# Reading a minibinder's interface with a chagasin-domain protein

Target sequence: MSEIVVTGRDGGKTFEVLPNDVIVFRLKENPTTGYGWEVEAVKGSGIDLMESNYIEAAGMAVGSGGTRIMRFLARSLGDQEIRLKLRRPWEPPDKVLERLDVMIRVR

Starting binder, 88 residues: QNEEEFKLLQIIIFQFERVIKESGGEDKKDRKKLIKALKELEKIYEEAPKSERAKKFIEAIEKLLNEVTNGDFKSFLKYALEQLKKFL

The target was a proteinase inhibitor I42 chagasin domain-containing protein from an unclassified Methanothrix, possibly just one domain of it. The site included a short helical stretch (P31, T32, T33), a strand bearing E56, and loops presenting V62 and R88 through E91.

Binder helix 1 supplied most of the starting contacts. Its K7 formed a salt bridge with target E56, Q10, I11 and F14 packed around target P31, T32 and V62, and Q15 hydrogen-bonded to the target backbone. Binder helix 4 rested on target P89 and W90.

All structures here were modeled, and every verdict on binding is a prediction drawn from those models, not a measurement. Each mutant was made from, and compared with, the best design so far, called the incumbent.

## 1. F14V/R18H/F76W

In the starting binder, F14 lay against target T32 and V62, R18 against T33 near the like-charged R88, and F76 against W90. Predicted affinity decreased sharply, and the starting design remained the incumbent. The mutant could not be placed reliably on the target. Reshaping both contacting helices at once may have spoiled the fit, but no single substitution could be blamed.

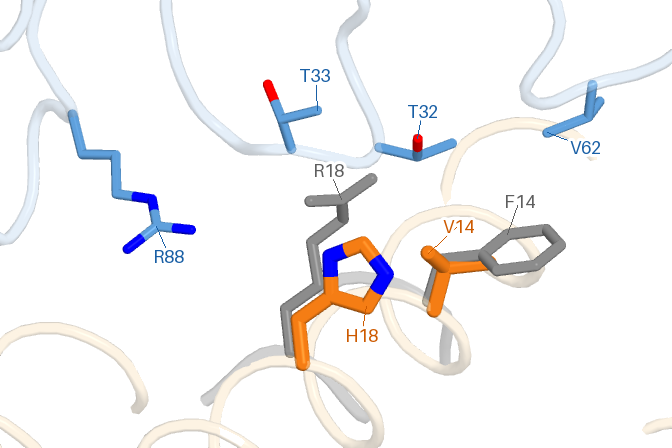
Binder substitutions R18H and F14V, overlaid on the earlier pose near target T32, T33, V62 and R88, with old side chains gray, new ones orange and target residues blue. The close-ups each come from a single predicted structure, whose polar contacts are dashed; the text counts only contacts that most of the models share.

## 2. Q1S/F14G/S75A

Binder Q1 had no persistent target contact, F14 packed against target T32 and V62, and S75 met W90. This mutant was a better predicted binder and became the incumbent.

S1 stayed clear of the target, while G14 only grazed T32 and A75 only grazed W90. Binder Q15, however, gained a backbone-to-backbone hydrogen bond with target T32 and new packing against G34. Glycine usually costs a helix some stability, but removing the phenyl ring may have let helix 1 settle closer. The substitutions came together, so that remained an inference.

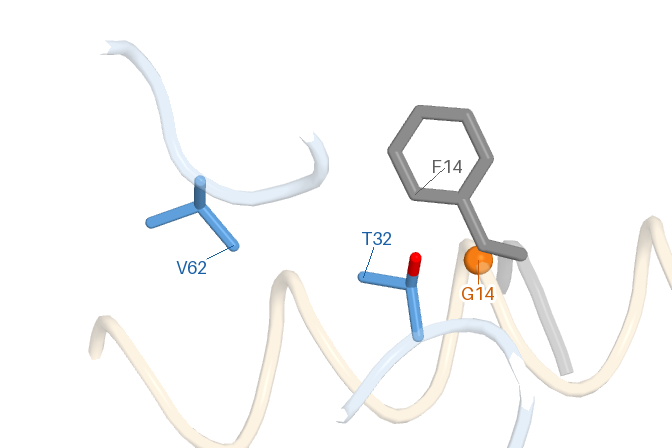
Binder substitution F14G beside target T32 and V62.

## 3. F76M/Y79W

Both original rings sat on binder helix 4, F76 against target W90 and Y79 against P89 and W90. Replacing them brought a large decrease in predicted affinity, and the incumbent stayed. No dependable pose emerged. Aromatic rings pack well on proline and tryptophan, and a flexible methionine beside a bulkier indole may have matched that surface poorly.

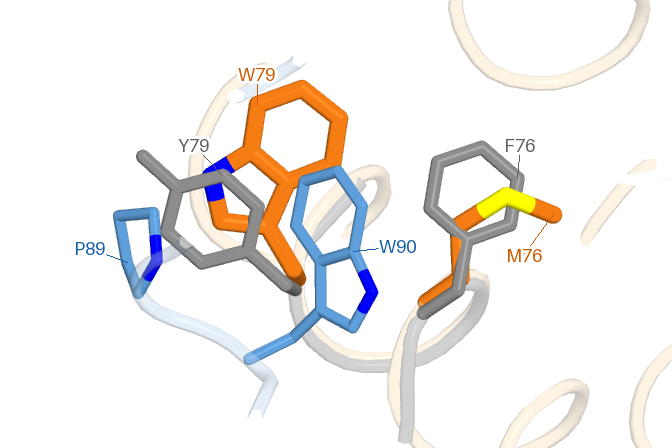
Binder substitutions Y79W and F76M, overlaid on the earlier pose with target P89 and W90.

## 4. I11M/G14A

Binder I11 packed against target P31 and T32, and G14 lightly brushed T32. The mutant was a much poorer predicted binder and was set aside.

The pose moved. M11 left P31 and lay against target T32, G34 and W90, while A14 still brushed T32. Binder Q15 lost its hydrogen bonds to P31 and T32, along with its packing on T32, and bonded to the T33 backbone instead. Binder R18 now met target R88. The longer methionine, the added methyl group or both probably pushed helix 1 into a less favorable position.

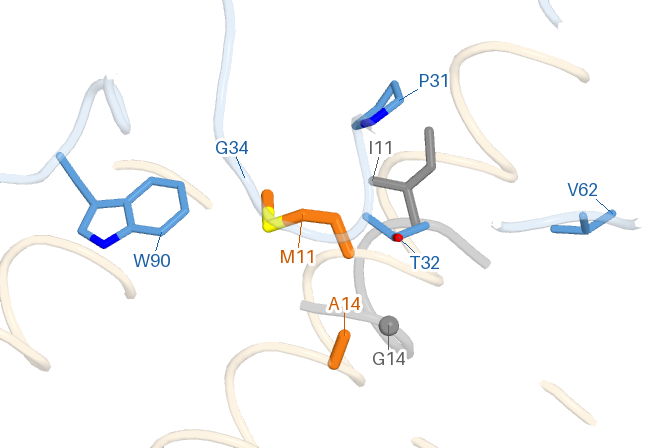
Binder substitutions I11M and G14A among target P31, T32, G34, V62 and W90.

## 5. Y45F/K55N/F87A

Binder Y45, K55 and F87 sat in helices 2, 3 and 4, respectively, and none had a lasting contact with the target. Predicted affinity was essentially unchanged, so the incumbent was kept. The new residues also stayed off the interface, which likely explained the indifference.

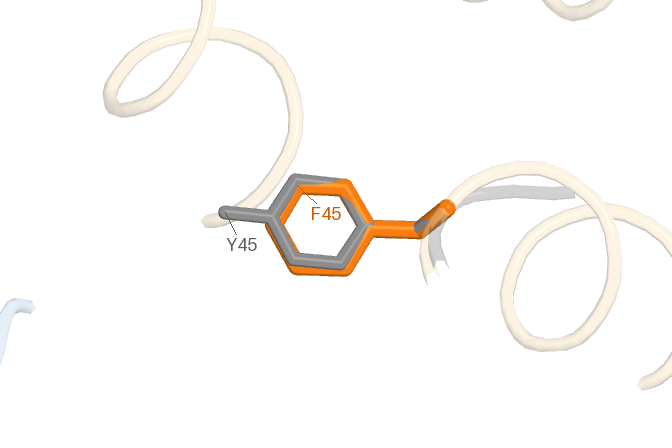
Binder substitution Y45F, with no target residue near enough to draw.

## 6. Q10N/A75I

Binder Q10 rested against target V62, and A75 made only glancing contact with W90. Predicted affinity decreased steeply, and neither substitution was carried forward.

N10 still reached V62, I75 packed against W90, and binder V19 gained contact with W90 too. These contacts did not explain the loss. A branched isoleucine might have crowded the site, and asparagine suits helices less well than glutamine, but extra packing alone was evidently no guarantee of improvement.

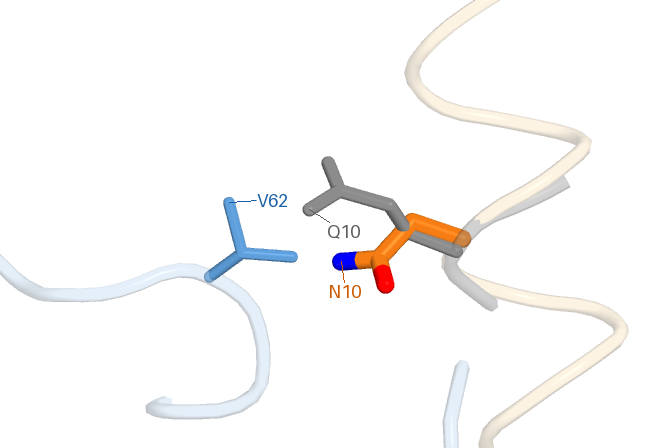
Binder substitution Q10N beside target V62.

## 7. I11Q/A75P/F76S

Binder I11 covered target P31 and T32, while A75 skimmed W90 and F76 packed against it. The result was a far poorer predicted binder, with no convincing placement on the target, and the incumbent stood. Two hydrophobic contacts had become polar, and proline, which lacks a backbone amide hydrogen, could have distorted helix 4. Any of these might have been enough.

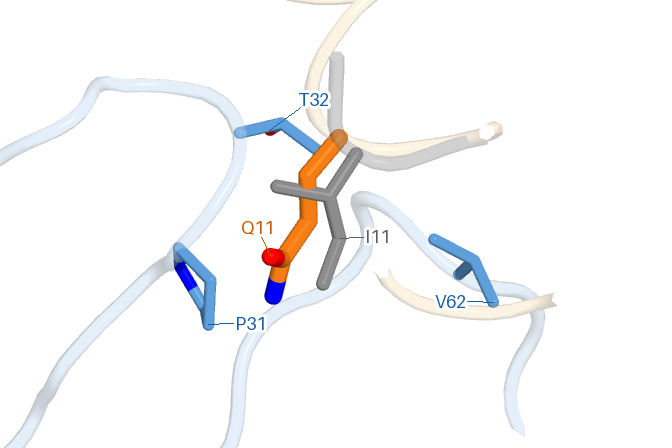
Binder substitution I11Q, overlaid on the earlier pose with target P31, T32 and V62.

## 8. I11D/Q15R/R18V

These substitutions ran along one face of binder helix 1. I11 packed on target P31 and T32, and R18 on T33. Between them, Q15 hydrogen-bonded to the P31 and T32 backbone and nestled against T32, G34 and W90.

A large decrease in predicted affinity left the incumbent in place, and the binding mode was uncertain. Aspartate would be costly to bury against a proline ring. Arginine probably could not reproduce glutamine's close fit, and it brought another positive charge toward target R88.

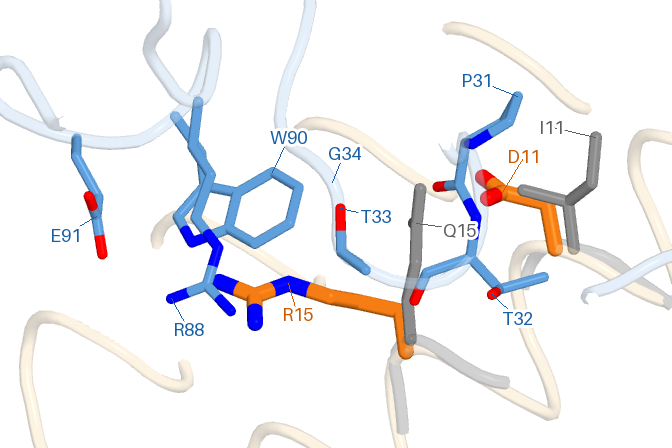
Binder substitutions Q15R and I11D, overlaid on the earlier pose with target P31 through G34, R88, W90 and E91.

## 9. I11P/Y79W

Binder I11 contacted target P31 and T32, and Y79 contacted P89 and W90. This pair made a poorer predicted binder and was dropped.

P11 and W79 kept the same partners, but the salt bridge from binder K7 to target E56 disappeared. A proline one turn from K7 may have disturbed that part of helix 1. Since W79 was compatible with a defined pose here, it was unlikely to be the sole cause of the lost pose in mutant 3.

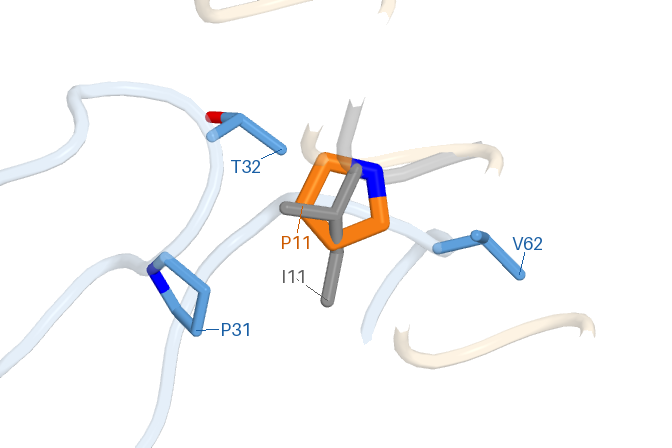
Binder substitution I11P near target P31, T32 and V62.

## 10. R18E/D27E

Binder R18 lay against target T33, whereas D27 sat in a loop without regular target contact. Predicted affinity held about level, and the incumbent was retained.

E18 made only faint contact with target T32, T33 and R88, and E27 remained off the interface. Reversing the charge near R88 looked attractive, but no salt bridge formed. Position 18 seemed to be a tolerant spot at the rim.

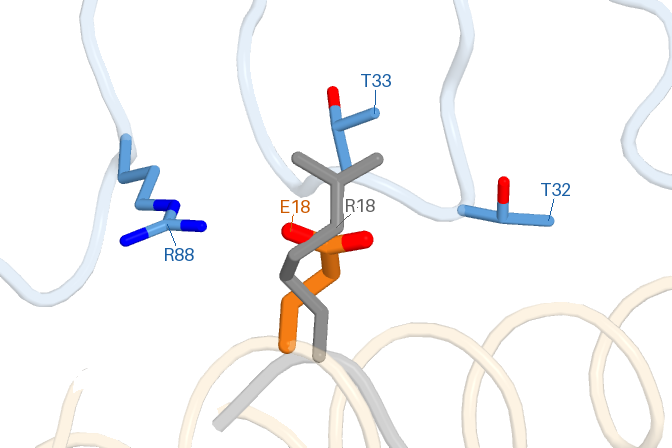
Binder substitution R18E near target T32, T33 and R88.

## 11. R18Y/F76H

Before substitution, binder R18 leaned on target T33 and F76 on W90. Predicted affinity decreased, so the incumbent continued.

Y18 and H76 preserved those contacts, and binder A75 now packed on W90, leaving no obvious lost interaction. Histidine is smaller and more polar than phenylalanine and may have been a weaker partner for tryptophan, although a cost from Y18 could not be excluded.

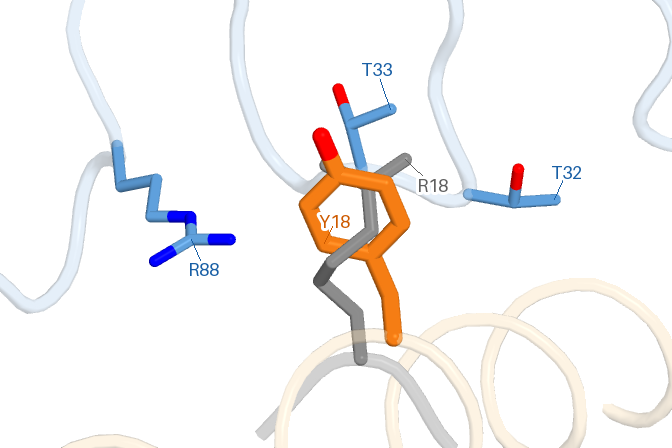
Binder substitution R18Y near target T32, T33 and R88.

## 12. K7V/R18N/Y79I

Binder K7 paired with target E56, R18 touched T33, and Y79 lay across P89 and W90. The mutant was a markedly poorer predicted binder, and the incumbent survived. No trustworthy pose was found. Valine could not form the salt bridge and isoleucine lacked tyrosine's flat face, so both ends of the interface may have loosened together.

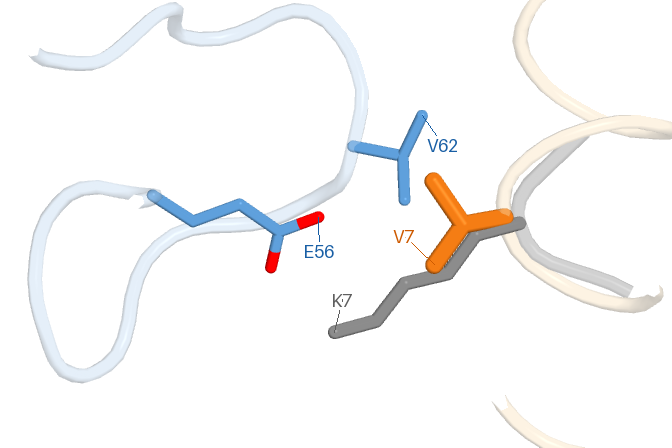
Binder substitution K7V, overlaid on the earlier pose with target E56 and V62.

## 13. K7Y/R18H/Y79M

The same binder positions changed again: K7, the partner of target E56, R18 beside T33, and Y79 over P89 and W90. Predicted affinity decreased greatly, and the mutant was discarded. Its placement was too uncertain to read contacts from. Losing the ring at position 79 was a plausible cause shared with mutant 12, though the other substitutions confounded it.

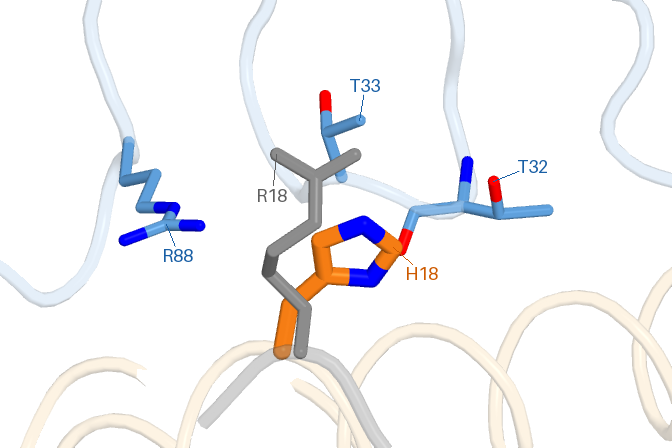
Binder substitution R18H near target T32, T33 and R88.

## 14. K7Y/V19L

Binder K7 packed against target E56 and formed a salt bridge with it, while V19 just reached W90. Predicted affinity increased, and this mutant took over as the incumbent.

The binder shifted. Y7 hydrogen-bonded to target E29 and R68 and packed against P31 and Y54, whereas L19 had no persistent target contact. Binder Q10 moved from target V62 to P31, and I11 exchanged T32 for W90. Binder Q15 gave up its hydrogen bond to the P31 backbone and gained one to that of T32.

Tyrosine offers a ring for packing and a hydroxyl that can both donate and accept hydrogen bonds, which suited this mixed patch. Y7 was therefore the likelier contributor, though it was not isolated from L19. Its presence in mutant 13 suggested that the trouble there involved R18H or Y79M.

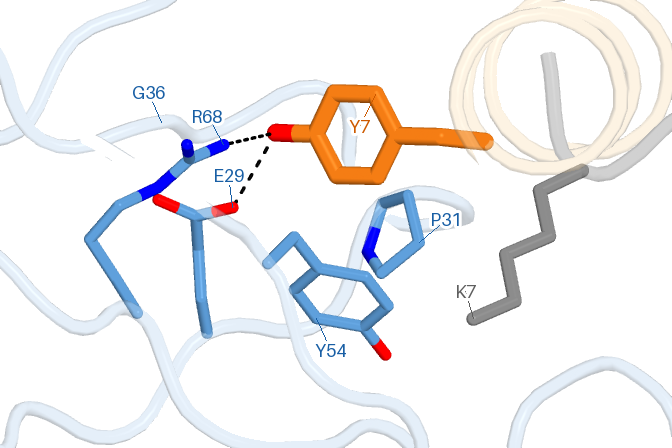
Binder substitution K7Y, with the old binder overlaid on the new pose, among target E29, P31, G36, Y54 and R68.

## 15. F6I/Q15A/Y79H

In the new incumbent, binder F6 grazed target E56, and Y79 packed on P89 and W90. Q15 hydrogen-bonded to the T32 and T33 backbone while packing against G34 and W90.

This mutant was a much poorer predicted binder, lacked a reliable pose and was not kept. Alanine has no side-chain amide for hydrogen bonding, and histidine offers less hydrophobic surface than tyrosine. Those changes probably mattered more than the one at peripheral F6.

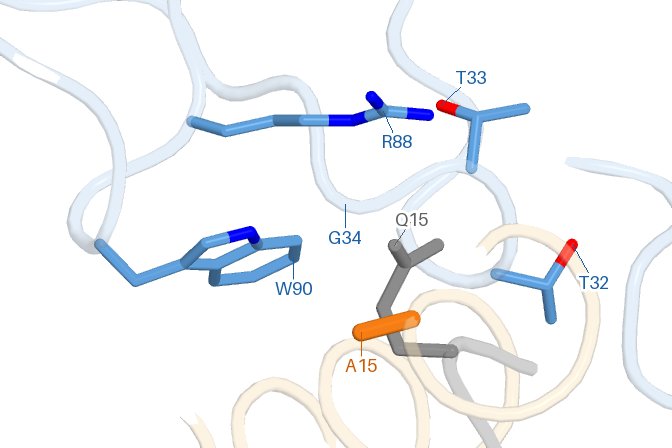
Binder substitution Q15A near target T32, T33, G34, R88 and W90.

## 16. I11V/Y79L

Binder I11 now spanned target P31 and W90, with Y79 against P89 and W90. Predicted affinity decreased substantially, and the incumbent held. The mutant had no well-defined position on the target. Both replacements were hydrophobic, so the shorter reach of valine or the loss of a flat ring suggested that shape mattered as well.

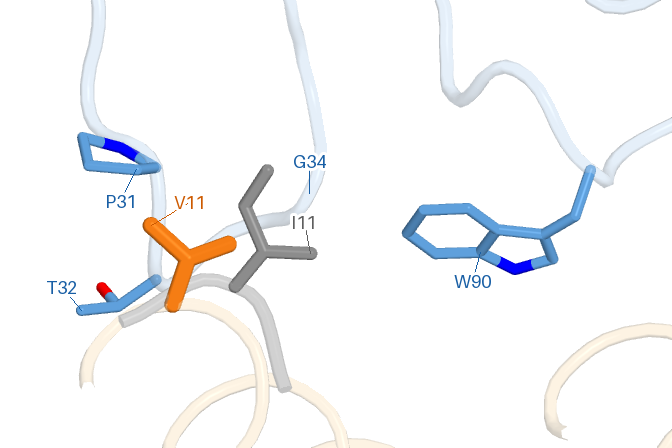
Binder substitution I11V, overlaid on the earlier pose with target P31, T32, G34 and W90.

## The resulting design

Mutant 14 was the best overall, carrying Q1S/K7Y/F14G/V19L/S75A relative to the start. It was a far better predicted binder than the starting design, with a confidently modeled interface.

Final sequence: SNEEEFYLLQIIIGQFERLIKESGGEDKKDRKKLIKALKELEKIYEEAPKSERAKKFIEAIEKLLNEVTNGDFKAFLKYALEQLKKFL

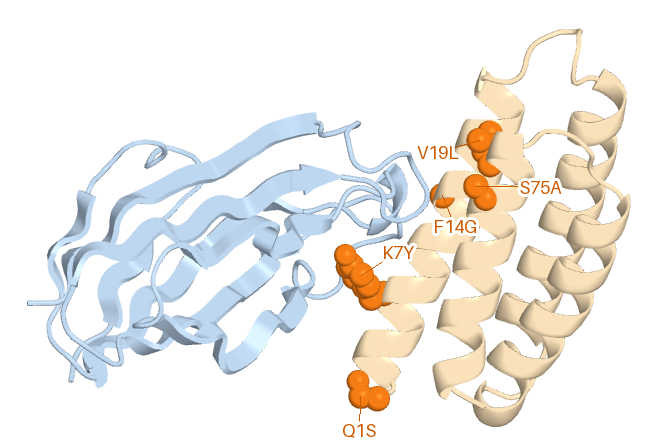
The whole final complex, with the target pale blue, the binder pale orange and side chains that differ from the start as orange spheres.

## What this target wants

On binder helix 1, the predictions favored tyrosine at 7, packing on target P31 and Y54 and hydrogen-bonding to E29 and R68. They favored Q10 against P31, isoleucine at 11 between P31 and W90, and glutamine at 15 bonding to the T32 and T33 backbone. Position 18 was more permissive, although R18 ended up beside target R88 with a salt bridge to E91.

On helix 4, the predictions favored the aromatic pair F76 and Y79, both against target W90, with Y79 also covering P89. Small residues at binder positions 14 and 75 accompanied the best designs, perhaps by allowing a close approach.

Every mutant that replaced binder I11, Q15, F76 or Y79 was a poorer predicted binder, though always with other substitutions present. With that caveat, the predictions favored keeping those side chains and avoiding polar or charged residues at 11, added bulk at 14 and 75, and proline in either contacting helix.